# An antibody on the charged helical face of ribosomal protein L38E

The surface covered here is a mostly helical face of the large-subunit ribosomal protein L38E from *Ignicoccus*. It mixes acids and lysines with a few small or greasy side chains, and a loop runs along one edge. The binder is an antibody Fv, a heavy-chain and a light-chain variable domain. The structures and binding effects described here are all predicted from computed models; none has been measured.

Target, L38E: MQSFEELDKRVLSQPNKNVVRCKVTKGAEKSKVKVITSRRMYVIIIPTEKLDEVLNAIKEKTGCENVEIYE

Starting binder, heavy chain then light chain: VH: EVQLVESGGGLVQPGGSLRLSCAASGYTFDYYSIHWVRQAPGKGLEWIGGISPYKGRTIFSPKFKGRFTISADTSKNTAYLQMNSLRAEDTAVYYCARSNISNAFDYWGQGTLVTVSS VL: DIQMTQSPSSLSASVGDRVTITCRASSSDVYLRVHWYQQKPGKAPKLLIYSTSRLQSGVPSRFSGSRSGTDFTLTISSLQPEDFATYYCQQSLSYNSPPTFGQGTKVEIK

In silico complex, binder last:
């Protein structure tokens, strides 16, 4: 999984995916976002300035607000 | 720059209807919910309801359910508050606000005044 | 519905004073979060503190938030002239749960 756009298309917008948790390693310039479904884990690396947008999109598209942020 | 702009306020008689608009810009509209909050003159803030534009999911204060509805048009980056059967106590400034990941309202419009008077 | 009882309803203070404002929640749920807003006359509310203790971007560090049991507190460590305003708390439990506001605290010049 290389980008948020790919994650959105293949996971977040799919009605049968059950996102249960997100784990974030927040860096100064880049952040790693782990999206955990009932079946598997998806990982993307994004600019940290986009982190709030990505996490909100996950919440709004999947209903998941179970987010753990590690700095 | 994130901006929310309310419009559609004005003077309306009791029993009347009014539709307010919240035009959003500066962010991806589908990624954030939009909420309506009102403030009667000299009073505090009162949450009305909100919408997640992605699938149109709404949530309402029980006080307003049945008289008010919320919708969104993602092609116009706009949320709407339809108010029916208006009463004098609905006189207020109406704000729209965007919620963040923590369900706090991080950006607000300037408000639009609705006056319900004979 | 979770009720937020905000106190005091008003206070008078001088520049440089430490100011505390409290919201008491009707629920002890550990996932309950409180957000704090500042509102000046004729203006929309402005988010100061979110998720109980996190400072919103661009907000001065003299503002802080904390929780003790069902009591949530906003503190202004050294009041400035621009801080005279009305302050509101707002609870959230989840995105599916209706938020509610406290009734507000007006901070006035002594």
């Amino acid at each position: 999984m290389q980008s948020f756009e790919e994650l959105d298309k293949r996971v977040l917008s799919q009605p049968n995916k059950n996102v249960v948790r997100c784990k974030v390693t927040k860096g100064a310039e880049k952040s790693k976002v782990k999206v955990i479904t009932s079946r598997r884990m998806y990982v993307i690396i994004i600019p940290t300035e986009k982190l709030d947008e990505v996490l909100n999109a996950i919440k709004e598209k999947t209903g998941c607000e179970n987010v753990e942020i590690y700095e | 720059e994130v901006q929310l702009v309310e419009s559609g306020g004005g003077l309306v008689q009791p029993g009347g209807s009014l539709r307010l608009s919240c035009a959003a810009s500066g962010y991806t509209f589908d990624y954030y919910s939009i909420h309506w909050v009102r403030q009667a003159p000299g009073k505090g803030l009162e949450w009305i309801g909100g919408i997640s534009p992605y699938k149109g999911r709404t949530i309402f204060s029980p006080k307003f359910k049945g008289r008010f509805t919320i919708s969104a048009d993602t092609s116009k980056n706009t949320a709407y508050l339809q108010m029916n059967s208006l009463r004098a106590e609905d006189t207020a400034v109406y704000y729209c606000a965007r919620s963040n990941i923590s369900n706090a309202f991080d950006y607000w419009g300037q408000g639009t005044l609705v006056t319900v008077s004979s | 519905d979770i009720q937020m009882t905000q106190s005091p309803s008003s206070l008078s203070a001088s520049v440089g004073d430490r100011v505390t404002i409290t919201c008491r929640a009707s629920s002890s749920d550990v996932y309950l979060r409180v957000h704090w807003y500042q509102q000046k006359p004729g203006k929309a509310p402005k988010l100061l503190i979110y998720s109980t203790s996190r400072l919103q971007s661009g907000v001065p560090s003299r503002f802080s938030g904390s929780r003790s049991g069902t009591d949530f507190t906003l503190t202004i460590s050294s009041l400035q002239p621009e801080d005279f305003a009305t302050y509101y708390c707002q609870q959230s439990l989840s995105y599916n749960s209706p938020p509610t506001f406290g009734q507000g605290t007006k901070v006035e010049i002594k």

Residues are numbered sequentially along each chain, not by an antibody numbering scheme.

In the starting model, the heavy chain does most of the work. Its first loop (CDR-H1) lies over target helix residues F4, E53, N56 and A57, its second (CDR-H2) reaches target E60 and K61, and its third (CDR-H3) runs along target L55, N56 and K59. The light chain contributes Y95, beside target K59, G63 and E65.

## The K59 and E65 edge

The first variant carries the heavy-chain substitution N103D in CDR-H3. The asparagine side chain hydrogen-bonds to both target K59 and target E65, one basic and one acidic. Against the current lead, which is still the starting design, N103D likely loses on binding, and heavily. The model finds no dependable placement for D103. A plausible reason is charge: neutral N103 suits both partners, whereas an aspartate would face the like charge of target E65. The starting design remains the lead.

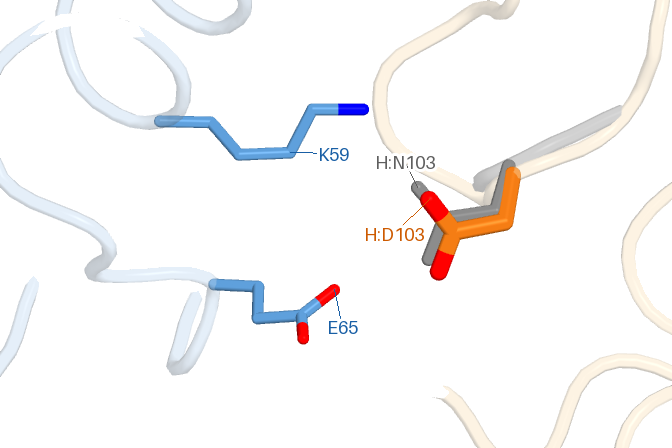
Heavy-chain N103D, laid onto the earlier design's pose, with the old side chain in gray, the new one in orange and target K59 and E65 in blue. Here and below, any dashes link polar atoms that lie close in one sampled model; a bond that most other predictions lack is treated as absent in the text.

The next variant joins two light-chain substitutions in CDR-L3, L93Y/N96S. Neither L93 nor N96 holds a lasting contact with the target beforehand. The consequence of L93Y/N96S for complex formation with the target is a predicted loss. Y93 still finds no steady partner, and S96 only grazes target E65. These contacts do not explain the result, and the pair cannot be separated. The lead is unchanged.

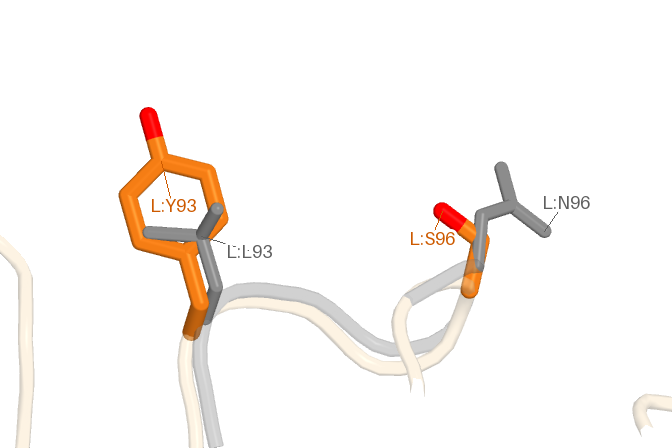
Light-chain L93Y/N96S, with no target residue close enough to be drawn.

## Around K61

Y54E moves to CDR-H2 of the heavy chain, where Y54 lies against target K61. For this binder against the target, the prediction is a large regression from the current lead. E54 has no reliable modelled position. An acid could in principle pair with the lysine, so opposite charge alone does not appear to be enough here; the loss of the aromatic surface resting on K61 is a likely cause. The starting design stays in place.

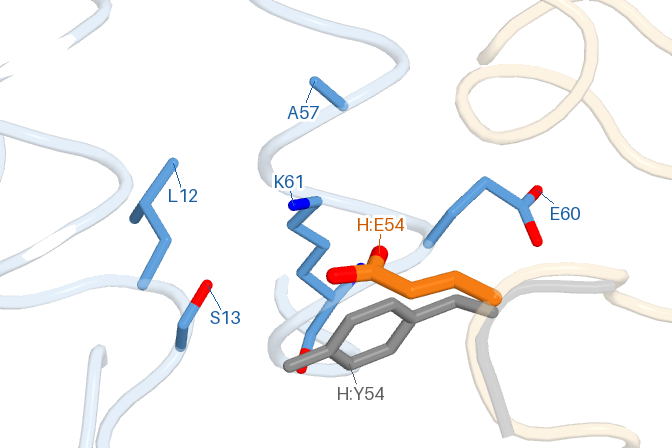
Heavy-chain Y54E, laid onto the earlier design's pose, with target L12, S13, A57, E60 and K61.

The following variant, Y31T/Y54F, changes two heavy-chain tyrosines. Y31, in CDR-H1, packs against target F4, E53, A57 and K61; Y54 again covers K61. Against the current lead, Y31T/Y54F likely loses on binding by a wide margin. T31 keeps E53 and A57 and gains a backbone hydrogen bond to target N56, but no longer reaches F4 or K61. F54 still packs on K61 and adds target S13, while heavy-chain S33 gains a hydrogen bond to target E60. The lost contacts are at position 31, where threonine is much smaller than tyrosine, though the two substitutions were not tested apart. The lead does not move.

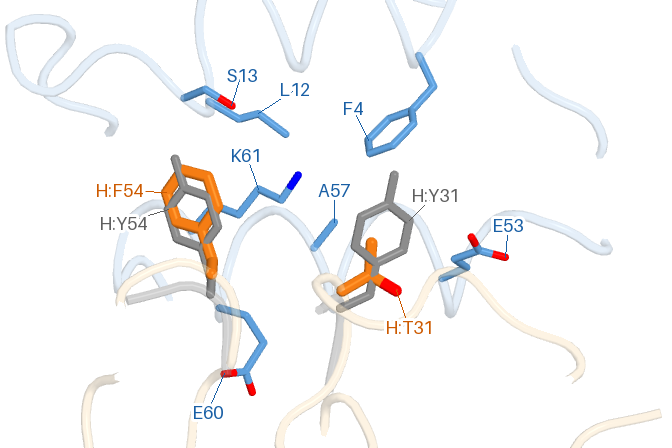
Heavy-chain Y31T/Y54F, with target F4, L12, S13, E53, A57, E60 and K61.

Y54W returns to the same CDR-H2 position alone, starting from the tyrosine that packs on target K61. The consequence of Y54W for complex formation with the target is a predicted gain. W54 covers both target S13 and K61. Elsewhere, heavy-chain Y31 gains a side-chain hydrogen bond to target D8 and a backbone one to N56, and S33 gains a hydrogen bond to E60. The broader aromatic surface of tryptophan probably helps. Y54W becomes the current lead and is carried forward.

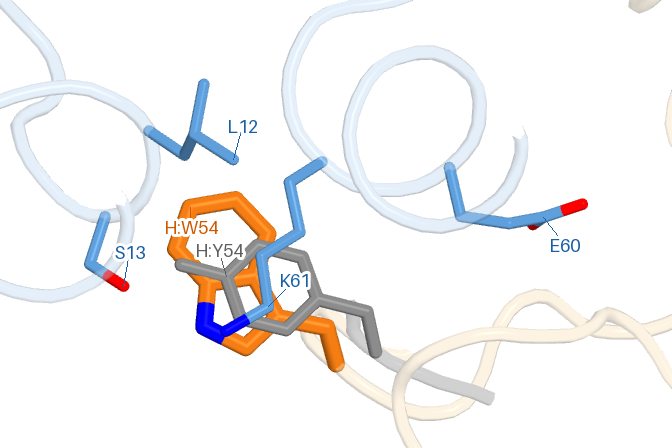
Heavy-chain Y54W, with target L12, S13, E60 and K61.

## The helix face under CDR-H1 and CDR-H3

Y31D/I101L alters two heavy-chain loops. Y31 packs on target F4, E53, A57 and K61 and now also hydrogen-bonds to D8 and N56. I101, in CDR-H3, packs on target L55, N56 and K59 and makes a backbone hydrogen bond to N56. For this binder against the target, the prediction is a large regression from the current lead. Neither new residue has a trustworthy modelled position. An aspartate at 31 would sit near the acids D8 and E53, a likely source of repulsion, but the share owed to I101L is unknown. Y54W remains the lead.

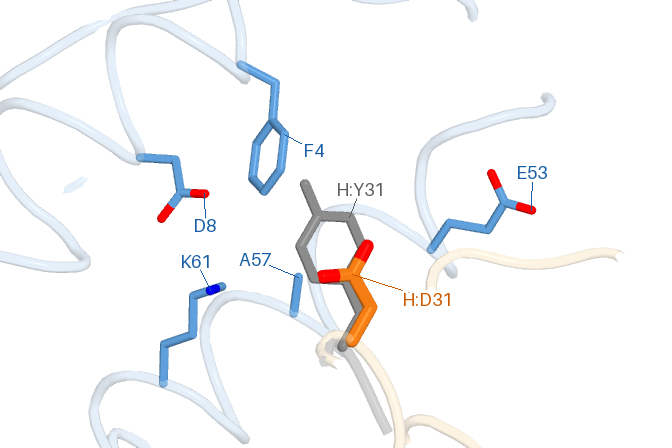
Heavy-chain Y31D, from the variant Y31D/I101L, with target F4, D8, E53, A57 and K61.

Y32T concerns the neighbouring CDR-H1 tyrosine, which packs on target N56. Against the current lead, Y32T likely loses on binding, again heavily. T32 makes only slight contact with target N56 and E60. The smaller side chain probably leaves the tyrosine's surface unreplaced. The lead stands.

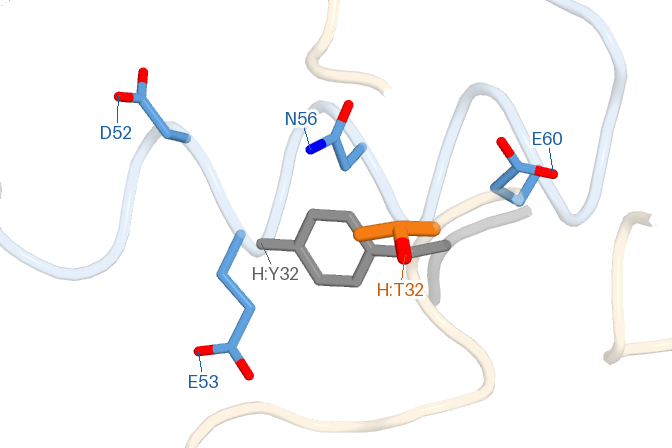
Heavy-chain Y32T, with target D52, E53, N56 and E60.

N100M/I101S changes adjacent CDR-H3 residues. N100 makes a backbone hydrogen bond to target K59; I101 packs on L55, N56 and K59 and bonds through its backbone to N56. The consequence of N100M/I101S for complex formation with the target is a large predicted loss. The binder settles in a different pose, in which neither M100 nor S101 keeps a lasting contact. Hydrogen bonds from heavy-chain Y31 to N56, S33 to E60 and N103 to E65 also disappear. The shift accounts for the lost contacts, but not for which substitution causes it. The lead is unchanged.

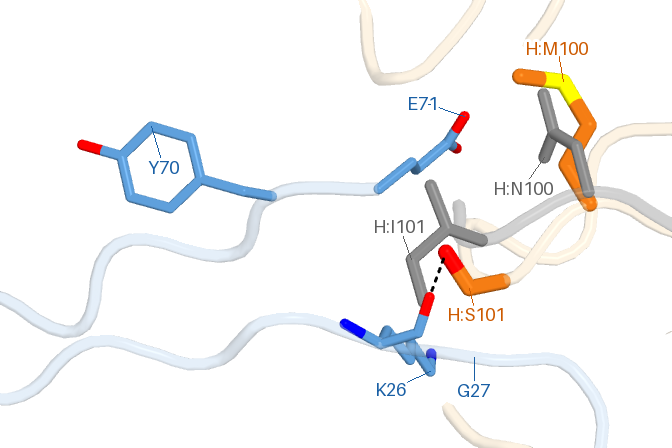
Heavy-chain N100M/I101S, with the old binder laid onto the new pose and target K26, G27, Y70 and E71 drawn.

Y32N tests another small side chain at the CDR-H1 position that packs on target N56. For this binder against the target, the prediction is a regression from the current lead, though a smaller one than with Y32T. N32, like T32, touches N56 and E60 only lightly. Loss of the tyrosine's bulk is again a likely reason; the contacts do not show why asparagine costs less than threonine. Y54W is still the lead.

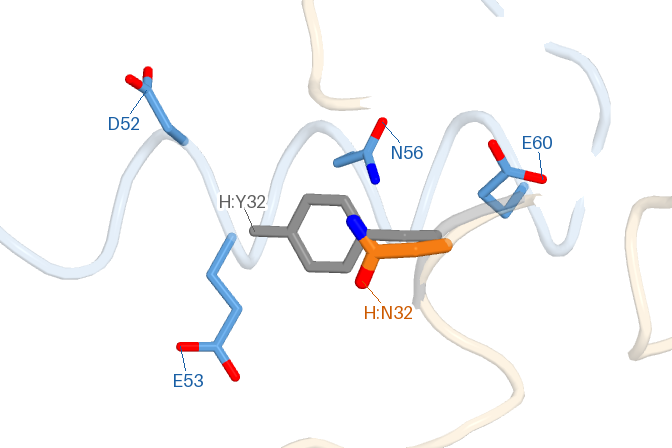
Heavy-chain Y32N, with target D52, E53, N56 and E60.

Y31L/I101L puts leucine at both heavy-chain positions. Y31 brings its packing on F4, E53, A57 and K61 and its bonds to D8 and N56; I101 brings its contacts with L55, N56 and K59. Against the current lead, Y31L/I101L likely loses on binding, and by a large margin. L31 retains E53, A57 and the backbone bond to N56, but gives up F4, K61 and D8. L101 keeps L55 and N56 but not K59. Leucine has no polar group to bond with D8, which may contribute, although the pair remains unresolved. The lead holds.

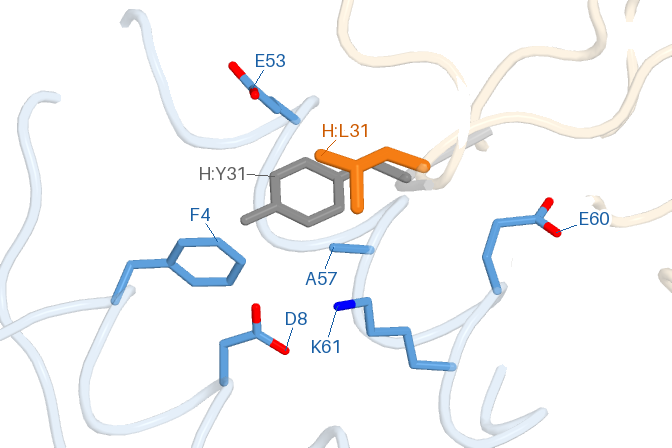
Heavy-chain Y31L, from the variant Y31L/I101L, with target F4, D8, E53, A57, E60 and K61.

Y31D/Y32W replaces both CDR-H1 tyrosines, the first spanning target F4, D8, E53, N56, A57 and K61, the second resting on N56. The consequence of Y31D/Y32W for complex formation with the target is a large predicted loss. The model places neither D31 nor W32 dependably. Repulsion between D31 and the target's D8 and E53 is again plausible, while W32 cannot be judged from this pairing. The lead stays as it was.

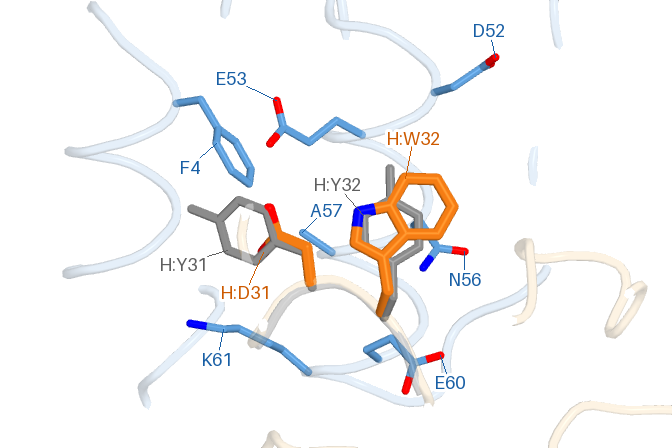
Heavy-chain Y31D/Y32W, laid onto the earlier design's pose, with target F4, D52, E53, N56, A57, E60 and K61.

T28I/Y32E also falls in CDR-H1. T28 now has only a marginal contact with target E53, and Y32 packs on N56. For this binder against the target, the prediction is a large regression from the current lead. Neither I28 nor E32 has a dependable position. E32 would add negative charge close to the target's acidic E53 and E60, a likely penalty, but T28I may contribute too. Y54W remains the lead.

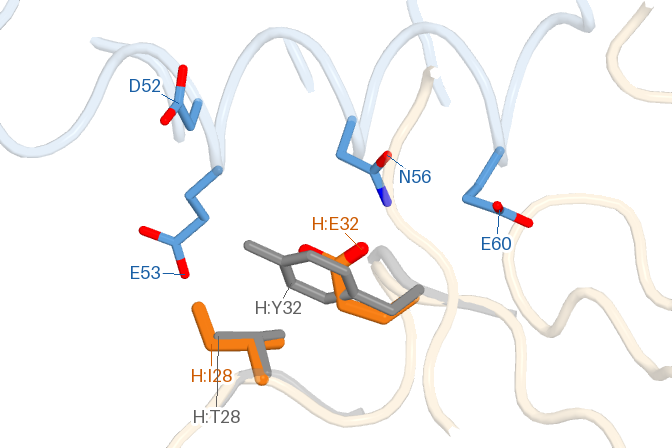
Heavy-chain T28I/Y32E, laid onto the earlier design's pose, with target D52, E53, N56 and E60.

## From E60 to the E65 loop

S33G/Y95S pairs a heavy-chain CDR-H1 substitution with a light-chain CDR-L3 one. Heavy-chain S33 bonds to target E60 through both backbone and side chain. Light-chain Y95 packs on K59, E60, G63 and E65, with hydrogen bonds to E60 and E65. Against the current lead, S33G/Y95S likely wins on binding. G33 keeps its backbone bond to E60, and S95 bonds to E65 through both backbone and side chain. Heavy-chain Y31 now packs on D8 as well, S52 bonds to the backbone of E60, and K55 packs on K61. Smaller side chains may let the surfaces fit more closely, but the gain belongs to the pair. This variant becomes the current lead, keeping W54.

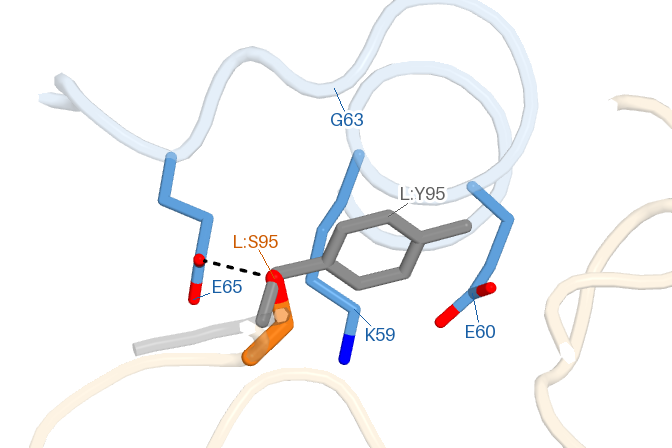
Light-chain Y95S, from the variant S33G/Y95S, with target K59, E60, G63 and E65.

## K61 and D52, on either side of the heavy chain

D30E/I101S combines heavy-chain CDR-H1 and CDR-H3. D30 only brushes target E60 and K61; I101 packs on L55, N56 and K59 and bonds to N56. The consequence of D30E/I101S for complex formation with the target is a predicted gain. E30 packs on K61 and forms a salt bridge with it, despite lying near the like-charged D8. S101 still packs on L55 and N56, and hydrogen-bonds to D52 through backbone and side chain. Light-chain R54 gains a salt bridge to target E71, while heavy-chain D106 comes near the like-charged D52. The longer acid reaching K61 and the polar serine meeting D52 both suit their surroundings, but their shares are unknown. This variant is now the current lead.

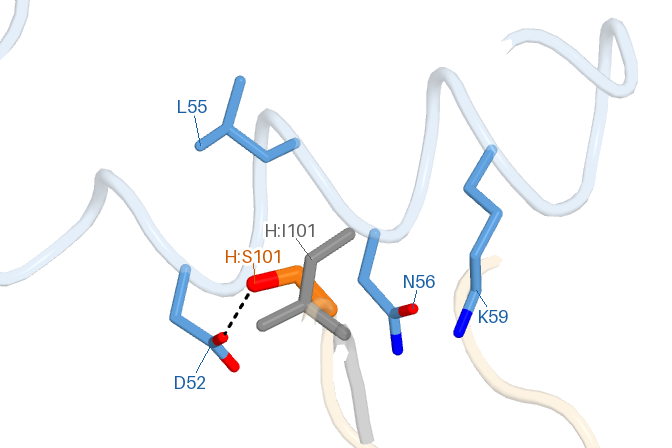
Heavy-chain I101S, from the variant D30E/I101S, with target D52, L55, N56 and K59.

Y31M/N100Q revisits two heavy-chain positions. Y31 packs on F4, D8, E53, A57 and K61 and bonds to D8 and N56; N100 makes its backbone bond to K59. For this binder against the target, the prediction is a large regression from the current lead. Neither M31 nor Q100 is placed reliably. Methionine lacks both the aromatic ring and the hydroxyl of tyrosine, a plausible cause, though N100Q is not excluded. The lead is kept.

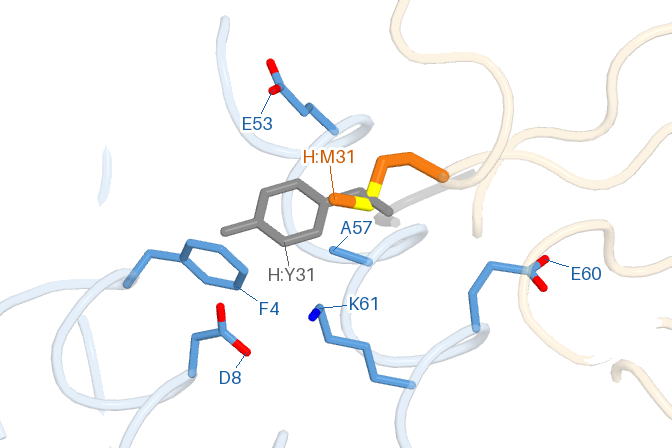
Heavy-chain Y31M, from the variant Y31M/N100Q, with target F4, D8, E53, A57, E60 and K61.

## The assembled interface

The overall best design is therefore the one with D30E, S33G, Y54W and I101S in the heavy chain and Y95S in the light chain. It is predicted to bind far better than the starting design.

Final binder, heavy chain then light chain: VH: EVQLVESGGGLVQPGGSLRLSCAASGYTFEYYGIHWVRQAPGKGLEWIGGISPWKGRTIFSPKFKGRFTISADTSKNTAYLQMNSLRAEDTAVYYCARSNSSNAFDYWGQGTLVTVSS VL: DIQMTQSPSSLSASVGDRVTITCRASSSDVYLRVHWYQQKPGKAPKLLIYSTSRLQSGVPSRFSGSRSGTDFTLTISSLQPEDFATYYCQQSLSSNSPPTFGQGTKVEIK

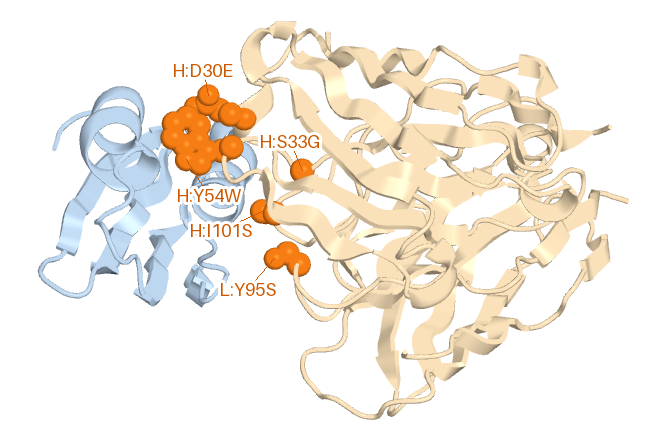
The whole final complex, with the target in pale blue, the binder in pale orange and the side chains that differ from the start as orange spheres.

## What this target wants from a binder

The predictions favor a heavy-chain-led interface with aromatic side chains at its center. Y31 is best kept: it spans F4, D8, E53, A57 and K61, and every variant replacing it is predicted to lose heavily, though always alongside another substitution. Y32 also merits keeping, since threonine and asparagine each lose when tested alone. At position 54, a broad aromatic over S13 and K61 is favored, with tryptophan above tyrosine and glutamate to be avoided.

Charge needs care on this mixed surface. Acids near D8, E53 or E65 look risky, yet E30 is tolerated where it can pair with K61. Neutral N103 suits the K59 and E65 edge better than aspartate. Small residues are acceptable at heavy-chain 33 and light-chain 95, and serine at heavy-chain 101 can serve D52, although these lessons come from paired substitutions. S101 also appears in a losing variant beside M100, so its value may depend on its neighbours. Keeping N100 is the cautious choice, because both variants that change it lose, but neither isolates its role.